# Designing a minibinder for a DUF2796 domain-containing protein

The target is a DUF2796 domain-containing protein from Gammaproteobacteria, or possibly one domain of it. Its binding site lies mostly on β-strands, where small hydrophobic side chains sit among serines and glutamates.

Target sequence: MFKLSFLSLLLVSSFASAEEARRADAHVHGLNNLSMVISQNQVAISYEMPIVQLFDEHDNHDEHEGHDEMVVSNDLLAEFQNYLQLFAFPKDAECALVSFESGLHAVSTEGGHKDVELSYEFSCNEPSQLKSITINAFNRFSELETLNFEAVINNKALTKSLKSGVDKVIF

Starting binder, 74 residues: NLKAIPVPYRGEIVELVLPRNPTRAERQEVVDEIVRTMTKRESLLPFNVLIVEHGVSRREIRELVREYEERAAQ

Predicted structure:
């Protein structure tokens, strides 16, 4: 009889070793991650993208006299409080944004590569109507090729690899 | 008085086992296990589970992670 801990994680890892070590510093162009948990009327979403994706979507306005525009400002990150750039819930679910945070997340301790992390919390008045999520990210980011979607929806796991042209996940 | 939540992780389904009404110390133990076992933090999904299931804020998650990292640095 063993109950090691009430807080144990059971990890079953089928680890296919990746490519050569020289690719350890590579970031994955055109790949974003969306992580969603729905439990009753509460939703938590994290959206992650490589920091360079924001530079690639930057307007090359004629104000660019030098080549030193490699900075992602806090103001640019704060614009993603408008989550409709990335995703939308059904109107009938009556979801309201409760919390938004943005920041940089280190991807590698050696390379200093960073992802942008956008974190959202919602409360929905009609959770029974929360049966899908609309994906707008492919419209926002012309170079986005794949969105990895992972979710736990009322204790049911769901994963999908979404491609350009997909605009909704039904669950 | 435990709840098991299926969570996708690295192409597998793992079970995150949580108390239903955790004390702060119990939440810390869950965070410790998540940080210890989930190399490179390639998924934020387990933390999103804590937010909705335990009613913790993102700020509390960061605090709990910081406390783990401080102990690990001793």
């Amino acid at each position: 009889m063993f109950k090691l801990s009430f807080l144990s994680l059971l990890l079953v890892s089928s680890f296919a070793s990746a490519e050569e070590a020289r690719r350890a510093d590579a970031h994955v162009h055109g790949l974003n991650n969306l992580s969603m948990v729905i439990s009753q009327n509460q939703v938590a979403i994290s959206y992650e993208m490589p920091i360079v994706q924001l530079f690639d979507e930057h307007d090359n306005h004629d104000e660019h006299e030098g080549h030193d525009e490699m900075v992602v400002s806090n103001d640019l990150l704060a614009e993603f409080q408008n989550y409709l750039q990335l995703f939308a819930f059904p109107k009938d679910a009556e979801c309201a944004l409760v919390s938004f945070e943005s920041g940089l997340h280190a991807v590698s301790t050696e390379g200093g590569h960073k992802d942008v992390e956008l974190s959202y919390e919602f409360s929905c008045n009609e959770p029974s109507q929360l049966k899908s999520i609309t994906i707008n990210a492919f419209n926002r980011f012309s170079e986005l090729e794949t969105l990895n979607f992972e979710a736990v929806i009322n204790n049911k796991a769901l994963t999908k690899s979404l491609k350009s042209g997909v605009d909704k996940v039904i669950f | 008085n435990l709840k098991a939540i299926p969570v996708p992780y690295r192409g597998e389904i793992v079970e995150l086992v949580l108390p239903r009404n955790p004390t702060r110390a119990e939440r810390q133990e869950v965070v410790d296990e998540i940080v210890r076992t989930m190399t490179k933090r390639e998924s934020l999904l387990p933390f999103n589970v804590l937010i909705v299931e335990h009613g913790v804020s993102r700020r509390e998650i960061r605090e709990l992670v910081r406390e783990y990292e401080e102990r690990a640095a001793q």

The binder's second helix lies across the site, its first strand and third helix add flanking contacts, and its first helix meets the target's hydrophobic N-terminal stretch. Residues below are the binder's unless marked as the target's. All structures, and all verdicts on whether binding rises, falls or holds, are computed rather than measured.

## Ile13Phe+Ile34Trp

Is the Ile13Phe+Ile34Trp mutant worth synthesizing for tighter binding?

Result: No, it is predicted to bind far worse. In the second strand, Ile13 only grazes target Ala157, whereas Phe13 rests against target Ala157 and Thr159. Position 34, in the first helix, makes no lasting contact either way. The binder shifts and Pro8 loses target Ala157, so added bulk at either position may disturb the fit.

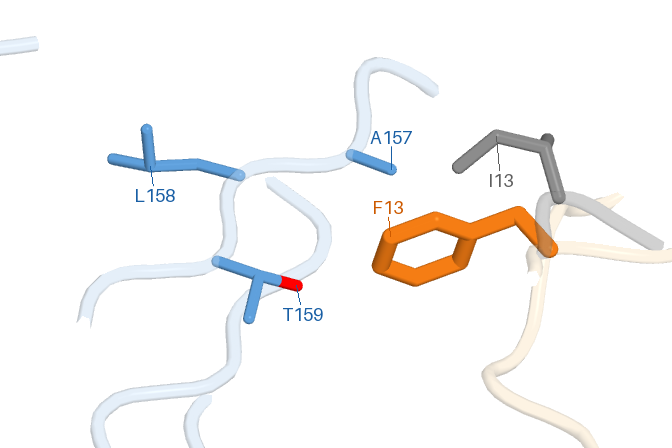
Ile13Phe near target Ala157, Leu158 and Thr159, with the old side chain gray, the new one orange and target residues blue. Dashes in these pictures mark polar contacts in a single prediction; only those that persist from model to model count as bonds in the text.

## Glu15Tyr+Val30Ala

If we introduce Glu15Tyr+Val30Ala, should the binder improve?

Result: No, expect a steep decline. Originally, Glu15 in the second strand skims target residues 8 to 10, and Val30 in the first helix touches target Leu7. The mutant cannot be placed reliably on the target, so a loss of hydrophobic contact with the smaller alanine is only a possibility.

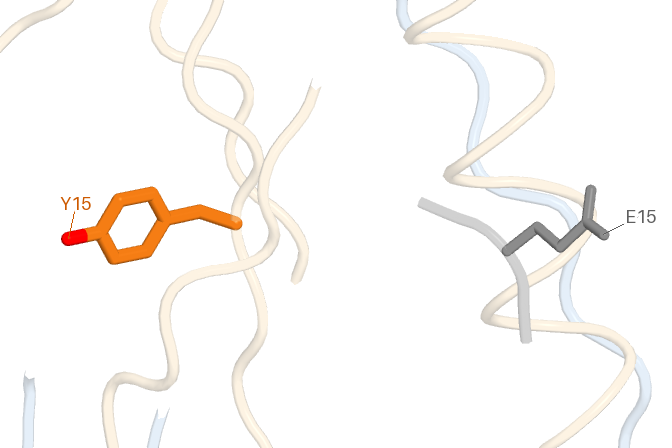
Glu15Tyr overlaid on the earlier pose, with no target residue near enough to draw.

## Leu2Met+Arg58Thr

Does binding go down after Leu2Met+Arg58Thr?

Result: Yes, predicted binding drops sharply. Loop residue Leu2 normally touches target Phe6, while Arg58 in the third helix hydrogen-bonds to target Ser46 and lies against target Glu101. The mutant's placement is uncertain, and neither replacement can be blamed alone.

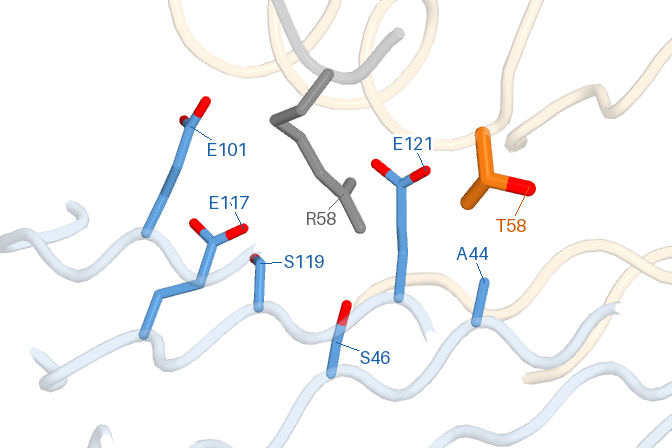
Arg58Thr overlaid on the earlier pose, near target Ser46, Glu101, Ser119 and Glu121.

## Glu29Arg+Glu53Tyr

Is Glu29Arg+Glu53Tyr worth making if the goal is tighter binding?

Result: No, it is expected to bind much more weakly. Beforehand, Glu29 in the first helix contacts target Leu7, and Glu53 in the second hydrogen-bonds to target Ser39. A bulky tyrosine may fail to reproduce that bond, but no dependable complex emerges to show this.

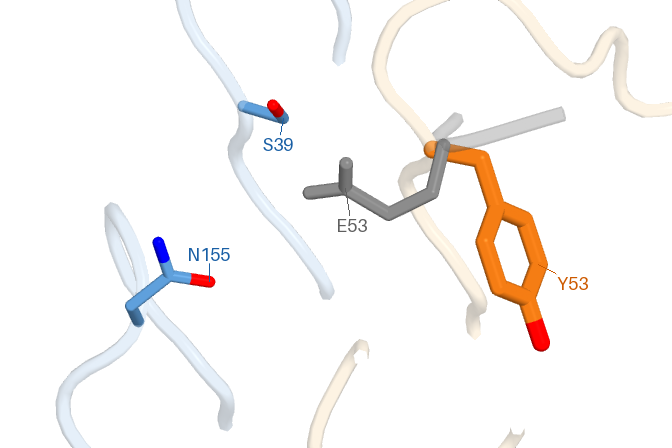
Glu53Tyr overlaid on the earlier pose, near target Ser39 and Asn155.

## Pro8Arg+Tyr9Phe

Should we expect Pro8Arg+Tyr9Phe to improve the binder?

Result: No, expect a large decline. Pro8 in the first strand sits against target Ala157 and Thr159, contacts that Arg8 does not keep as the binder moves. Neither residue at position 9 steadily engages the target. A compact ring plausibly suits this patch better than a long, charged chain.

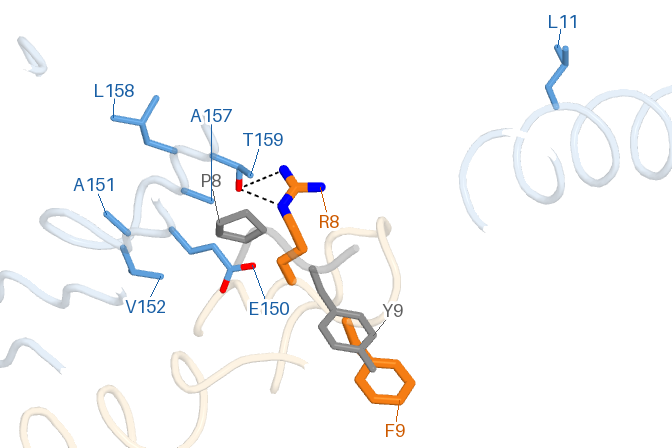
Pro8Arg+Tyr9Phe with target residues including Val152, Ala157 and Thr159.

## Val17Ile+Arg59Phe

After Val17Ile+Arg59Phe, does binding weaken?

Result: Yes, computed binding weakens greatly, and no trustworthy pose is found. Before the change, Val17 in the second strand merely brushes target residues 6 to 8, as Arg59 in the third helix does target Glu101. Such faint contacts do not explain the loss.

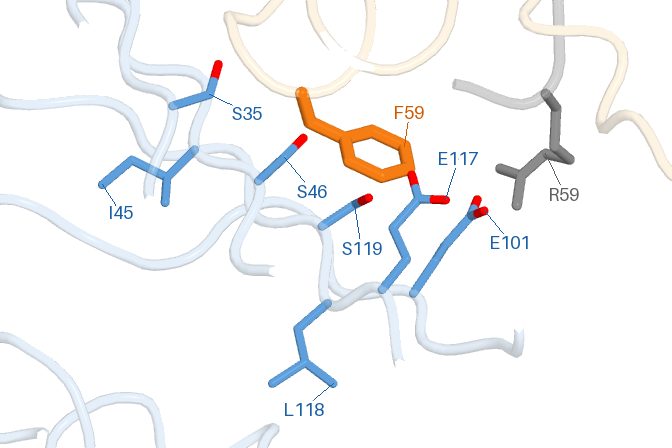
Arg59Phe overlaid on the earlier pose, with target Ser46, Glu101, Glu117 and Ser119.

## Leu18Val+Glu33Leu

Would Leu18Val+Glu33Leu be worth synthesizing to gain affinity?

Result: Probably not; predicted binding is about the same. Position 18, in the second strand, has no stable target partner before or after. In the first helix, Leu33 gives up Glu33's contact with target Leu9, and Val14 leaves target Leu10 as the pose shifts. Those contacts appear dispensable. The starting binder remains the best design so far.

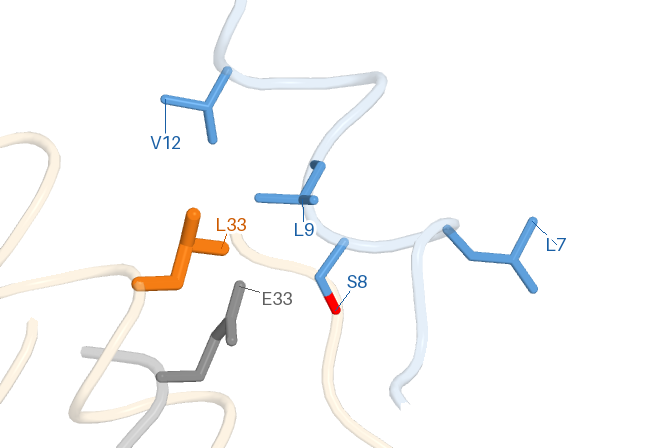
Glu33Leu with target Leu7, Ser8, Leu9 and Val12.

## Glu12Phe+Ile51Lys

If we introduce Glu12Phe+Ile51Lys, is improvement likely?

Result: No, expect much poorer binding. Glu12 in the second strand hardly reaches target residues 12 to 14, but Ile51 in the second helix lies against target Ala44 and Glu121. Lysine might sacrifice that packing despite the nearby opposite charge, though the mutant's position is too uncertain to tell.

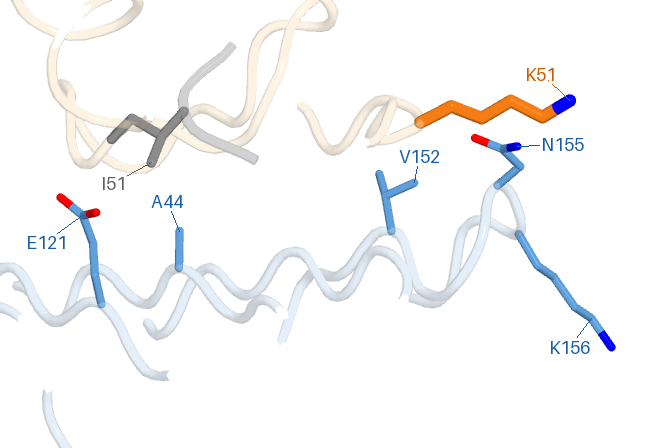
Ile51Lys overlaid on the earlier pose, with target residues including Ala44 and Glu121.

## Pro6Tyr+Glu26Lys

Does Pro6Tyr+Glu26Lys lower binding?

Result: Yes, modelled binding falls steeply. Pro6 in the first strand rests on target Asn155, while Glu26 in the first helix has no regular partner on the target. The mutant yields no credible complex. Losing proline's backbone constraint could loosen the strand, although the charge reversal may also matter.

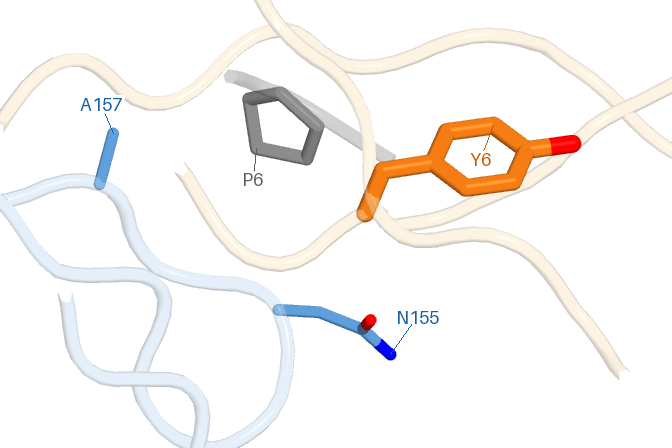
Pro6Tyr overlaid on the earlier pose, beside target Asn155 and Ala157.

## Asn21Arg+Val56Ile

Is Asn21Arg+Val56Ile worth synthesizing for tighter binding?

Result: Yes, likely so, as it is predicted to bind better. Both positions lie in loops and lack persistent target contacts before and after. The binder resettles, bringing Glu26 against target Phe2 and losing a hydrogen bond from Asn48 to target Ser35. The benefit seems indirect, and the contacts do not clearly explain it. This mutant becomes the best design so far, and both replacements carry forward.

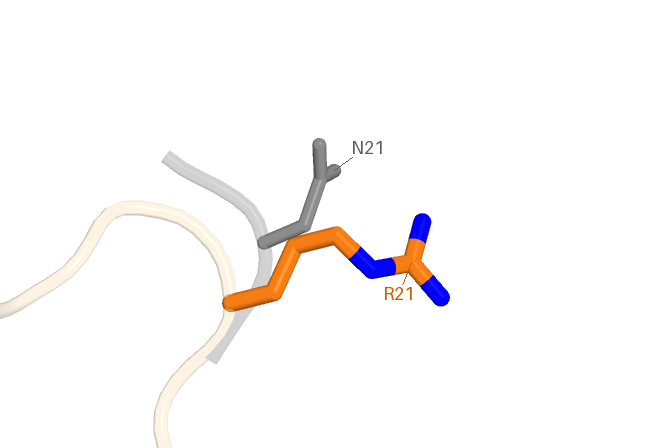
Asn21Arg, with no target residue near enough to draw.

## Val17Tyr+Glu53Gln

If we add Val17Tyr+Glu53Gln, should the binder improve?

Result: No, expect a severe decline from the best design so far. In that design Val17 has no lasting target contact, while Glu53 still hydrogen-bonds to target Ser39. The mutant has no reliable placement. Glutamine, like tyrosine earlier, removes a carboxylate that may be a better partner for serine. However, both larger replacements of Val17 also accompany losses, so either position could be responsible.

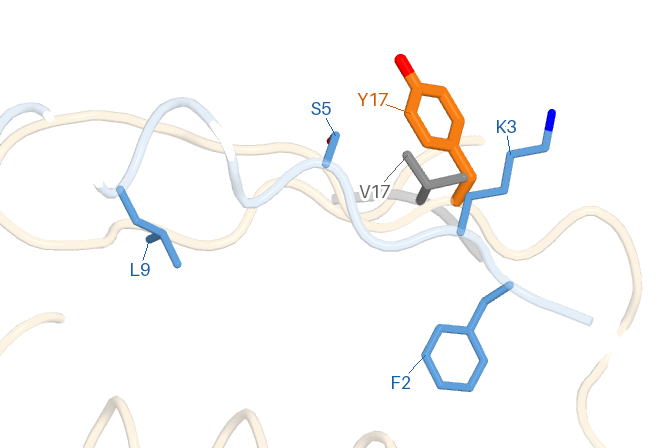
Val17Tyr with target Phe2, Lys3, Ser5 and Leu9.

## Arg20Pro+Pro46Phe

Does binding go down after Arg20Pro+Pro46Phe?

Result: No, predicted binding rises greatly instead. Neither loop position 20 nor position 46 in the second helix holds a target contact, before or after. In the adjusted pose, Val7 meets target Val152, Ile13 meets target Ala157 and Lys40 meets target His105. Meanwhile Ser43 loses its hydrogen bond to target Glu150, and Leu45 leaves target Met36.

Proline can stiffen a loop but lacks the backbone hydrogen a helix uses for bonding, so either replacement might improve the binder's shape. Both join the best design so far.

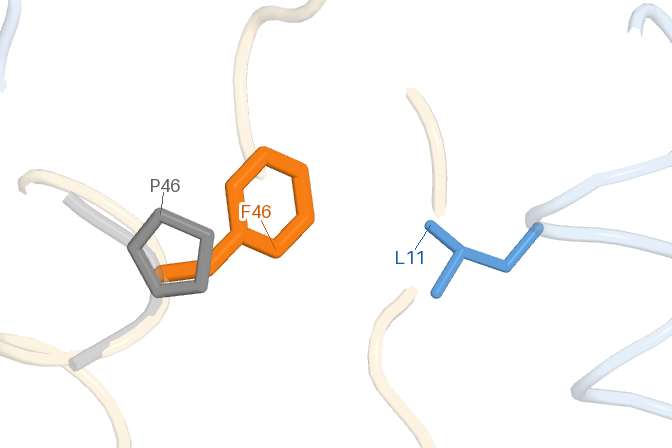
Pro46Phe with target Leu11.

## Pro8Gly+Leu16Phe

Is Pro8Gly+Leu16Phe worth making to gain affinity?

Result: No, it is predicted to bind far worse. Gly8 only skims target Glu150 and Thr159, where proline sat against target Ala157 and Thr159. Position 16, in the second strand, stays without steady contact. The binder shifts, and although Thr39 gains a hydrogen bond to target Asp25, Val7 and Ile13 lose their new contacts. Together with the Pro8Arg mutant, this suggests that proline helps seat the strands, though neither mutant isolates it.

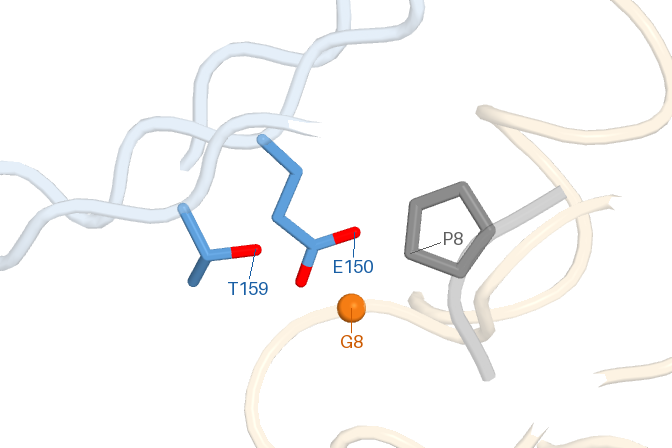
Pro8Gly near target Glu150 and Thr159, with the old binder overlaid on the new pose.

## Glu42Lys+Phe46Gln

Should we expect Glu42Lys+Phe46Gln to improve the binder?

Result: No, expect a large decline. In the second helix, Lys42 forms a salt bridge with target Glu150 where Glu42 had no stable contact, and Gln46, like Phe46, has none. The pose changes, separating Lys40 from target His105 and Arg41 from target Glu48. Phenylalanine may help position the helix, or the new charge pair may pull it askew. An added salt bridge does not guarantee a better design.

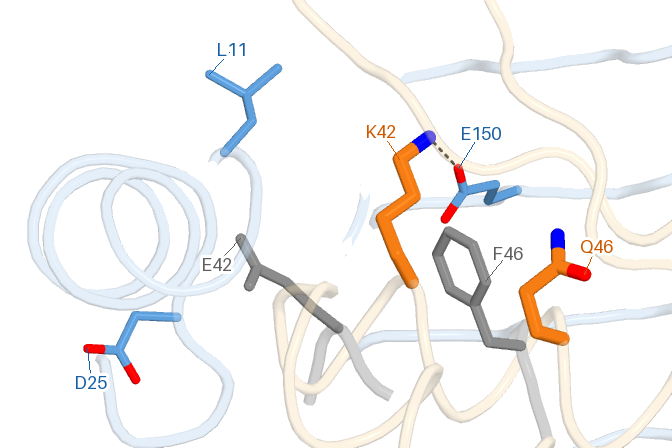
Glu42Lys+Phe46Gln with target Leu11, Asp25 and Glu150.

## Lys40Gln+Arg58Gly

After Lys40Gln+Arg58Gly, does binding fall?

Result: No, predicted binding stays roughly level. In the second helix, Gln40 keeps the contact with target His105 but loses lysine's salt bridge to target Glu117. Gly58 loses arginine's hydrogen bond to target Ser119 and salt bridge to target Glu121. These polar pairs may contribute little overall, perhaps because water competes for them. Neither replacement is kept.

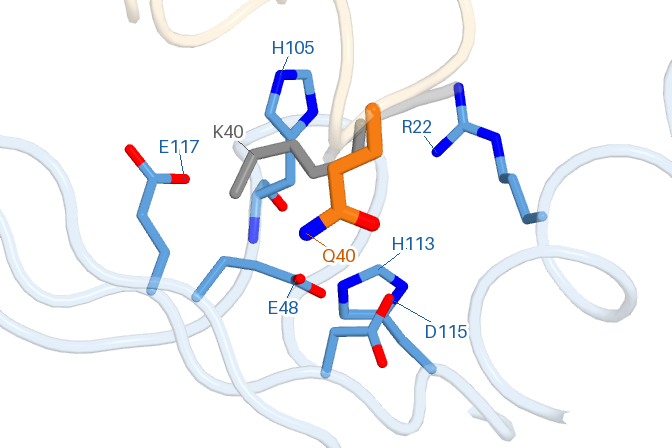
Lys40Gln with target residues including His105 and Glu117.

## What the target wants

The best design overall carries Arg20Pro+Asn21Arg+Pro46Phe+Val56Ile. It is predicted to bind far better than the start, with a confidently modelled interface.

Final sequence: NLKAIPVPYRGEIVELVLPPRPTRAERQEVVDEIVRTMTKRESLLFFNVLIVEHGISRREIRELVREYEERAAQ

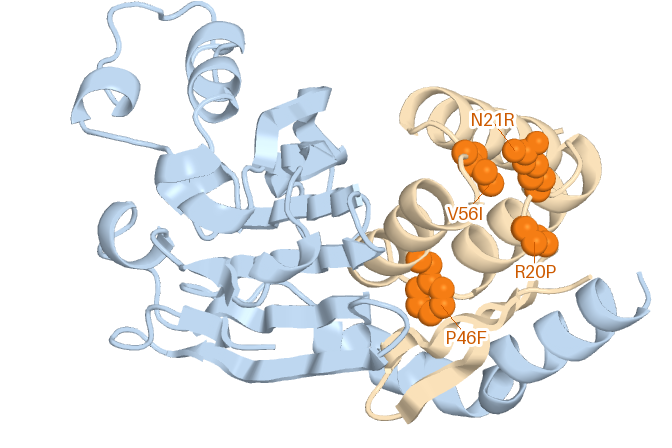
The whole final complex, with the target pale blue, the binder pale orange and side chains that differ from the start as orange spheres.

The predictions favor a second helix that presents aliphatic side chains to the target's strands: Leu44 against target Ser46, Glu48 and Glu117, Leu45 against target Ala151 and Val152, and Val49 and Val52 around target Val37. Among them, Asn48 hydrogen-bonds to target Ser46 and the backbone of target Ser35. Farther out, Arg41 pairs with target Asp25 and Arg62 with target Glu101. None of these positions is varied, so their roles rest on modelled contacts alone.

The mutants, all involving paired replacements, suggest keeping prolines at 6 and 8 against target Asn155, Ala157 and Thr159, and a carboxylate at 53 for target Ser39. The predicted gains come from Arg21 with Ile56 and Pro20 with Phe46, which appear to act indirectly. Positive charges at 40 and 58 seem optional. The predictions argue against arginine or glycine at 8, larger side chains at 17, lysine at 51, and giving up Phe46 while adding a salt bridge at 42.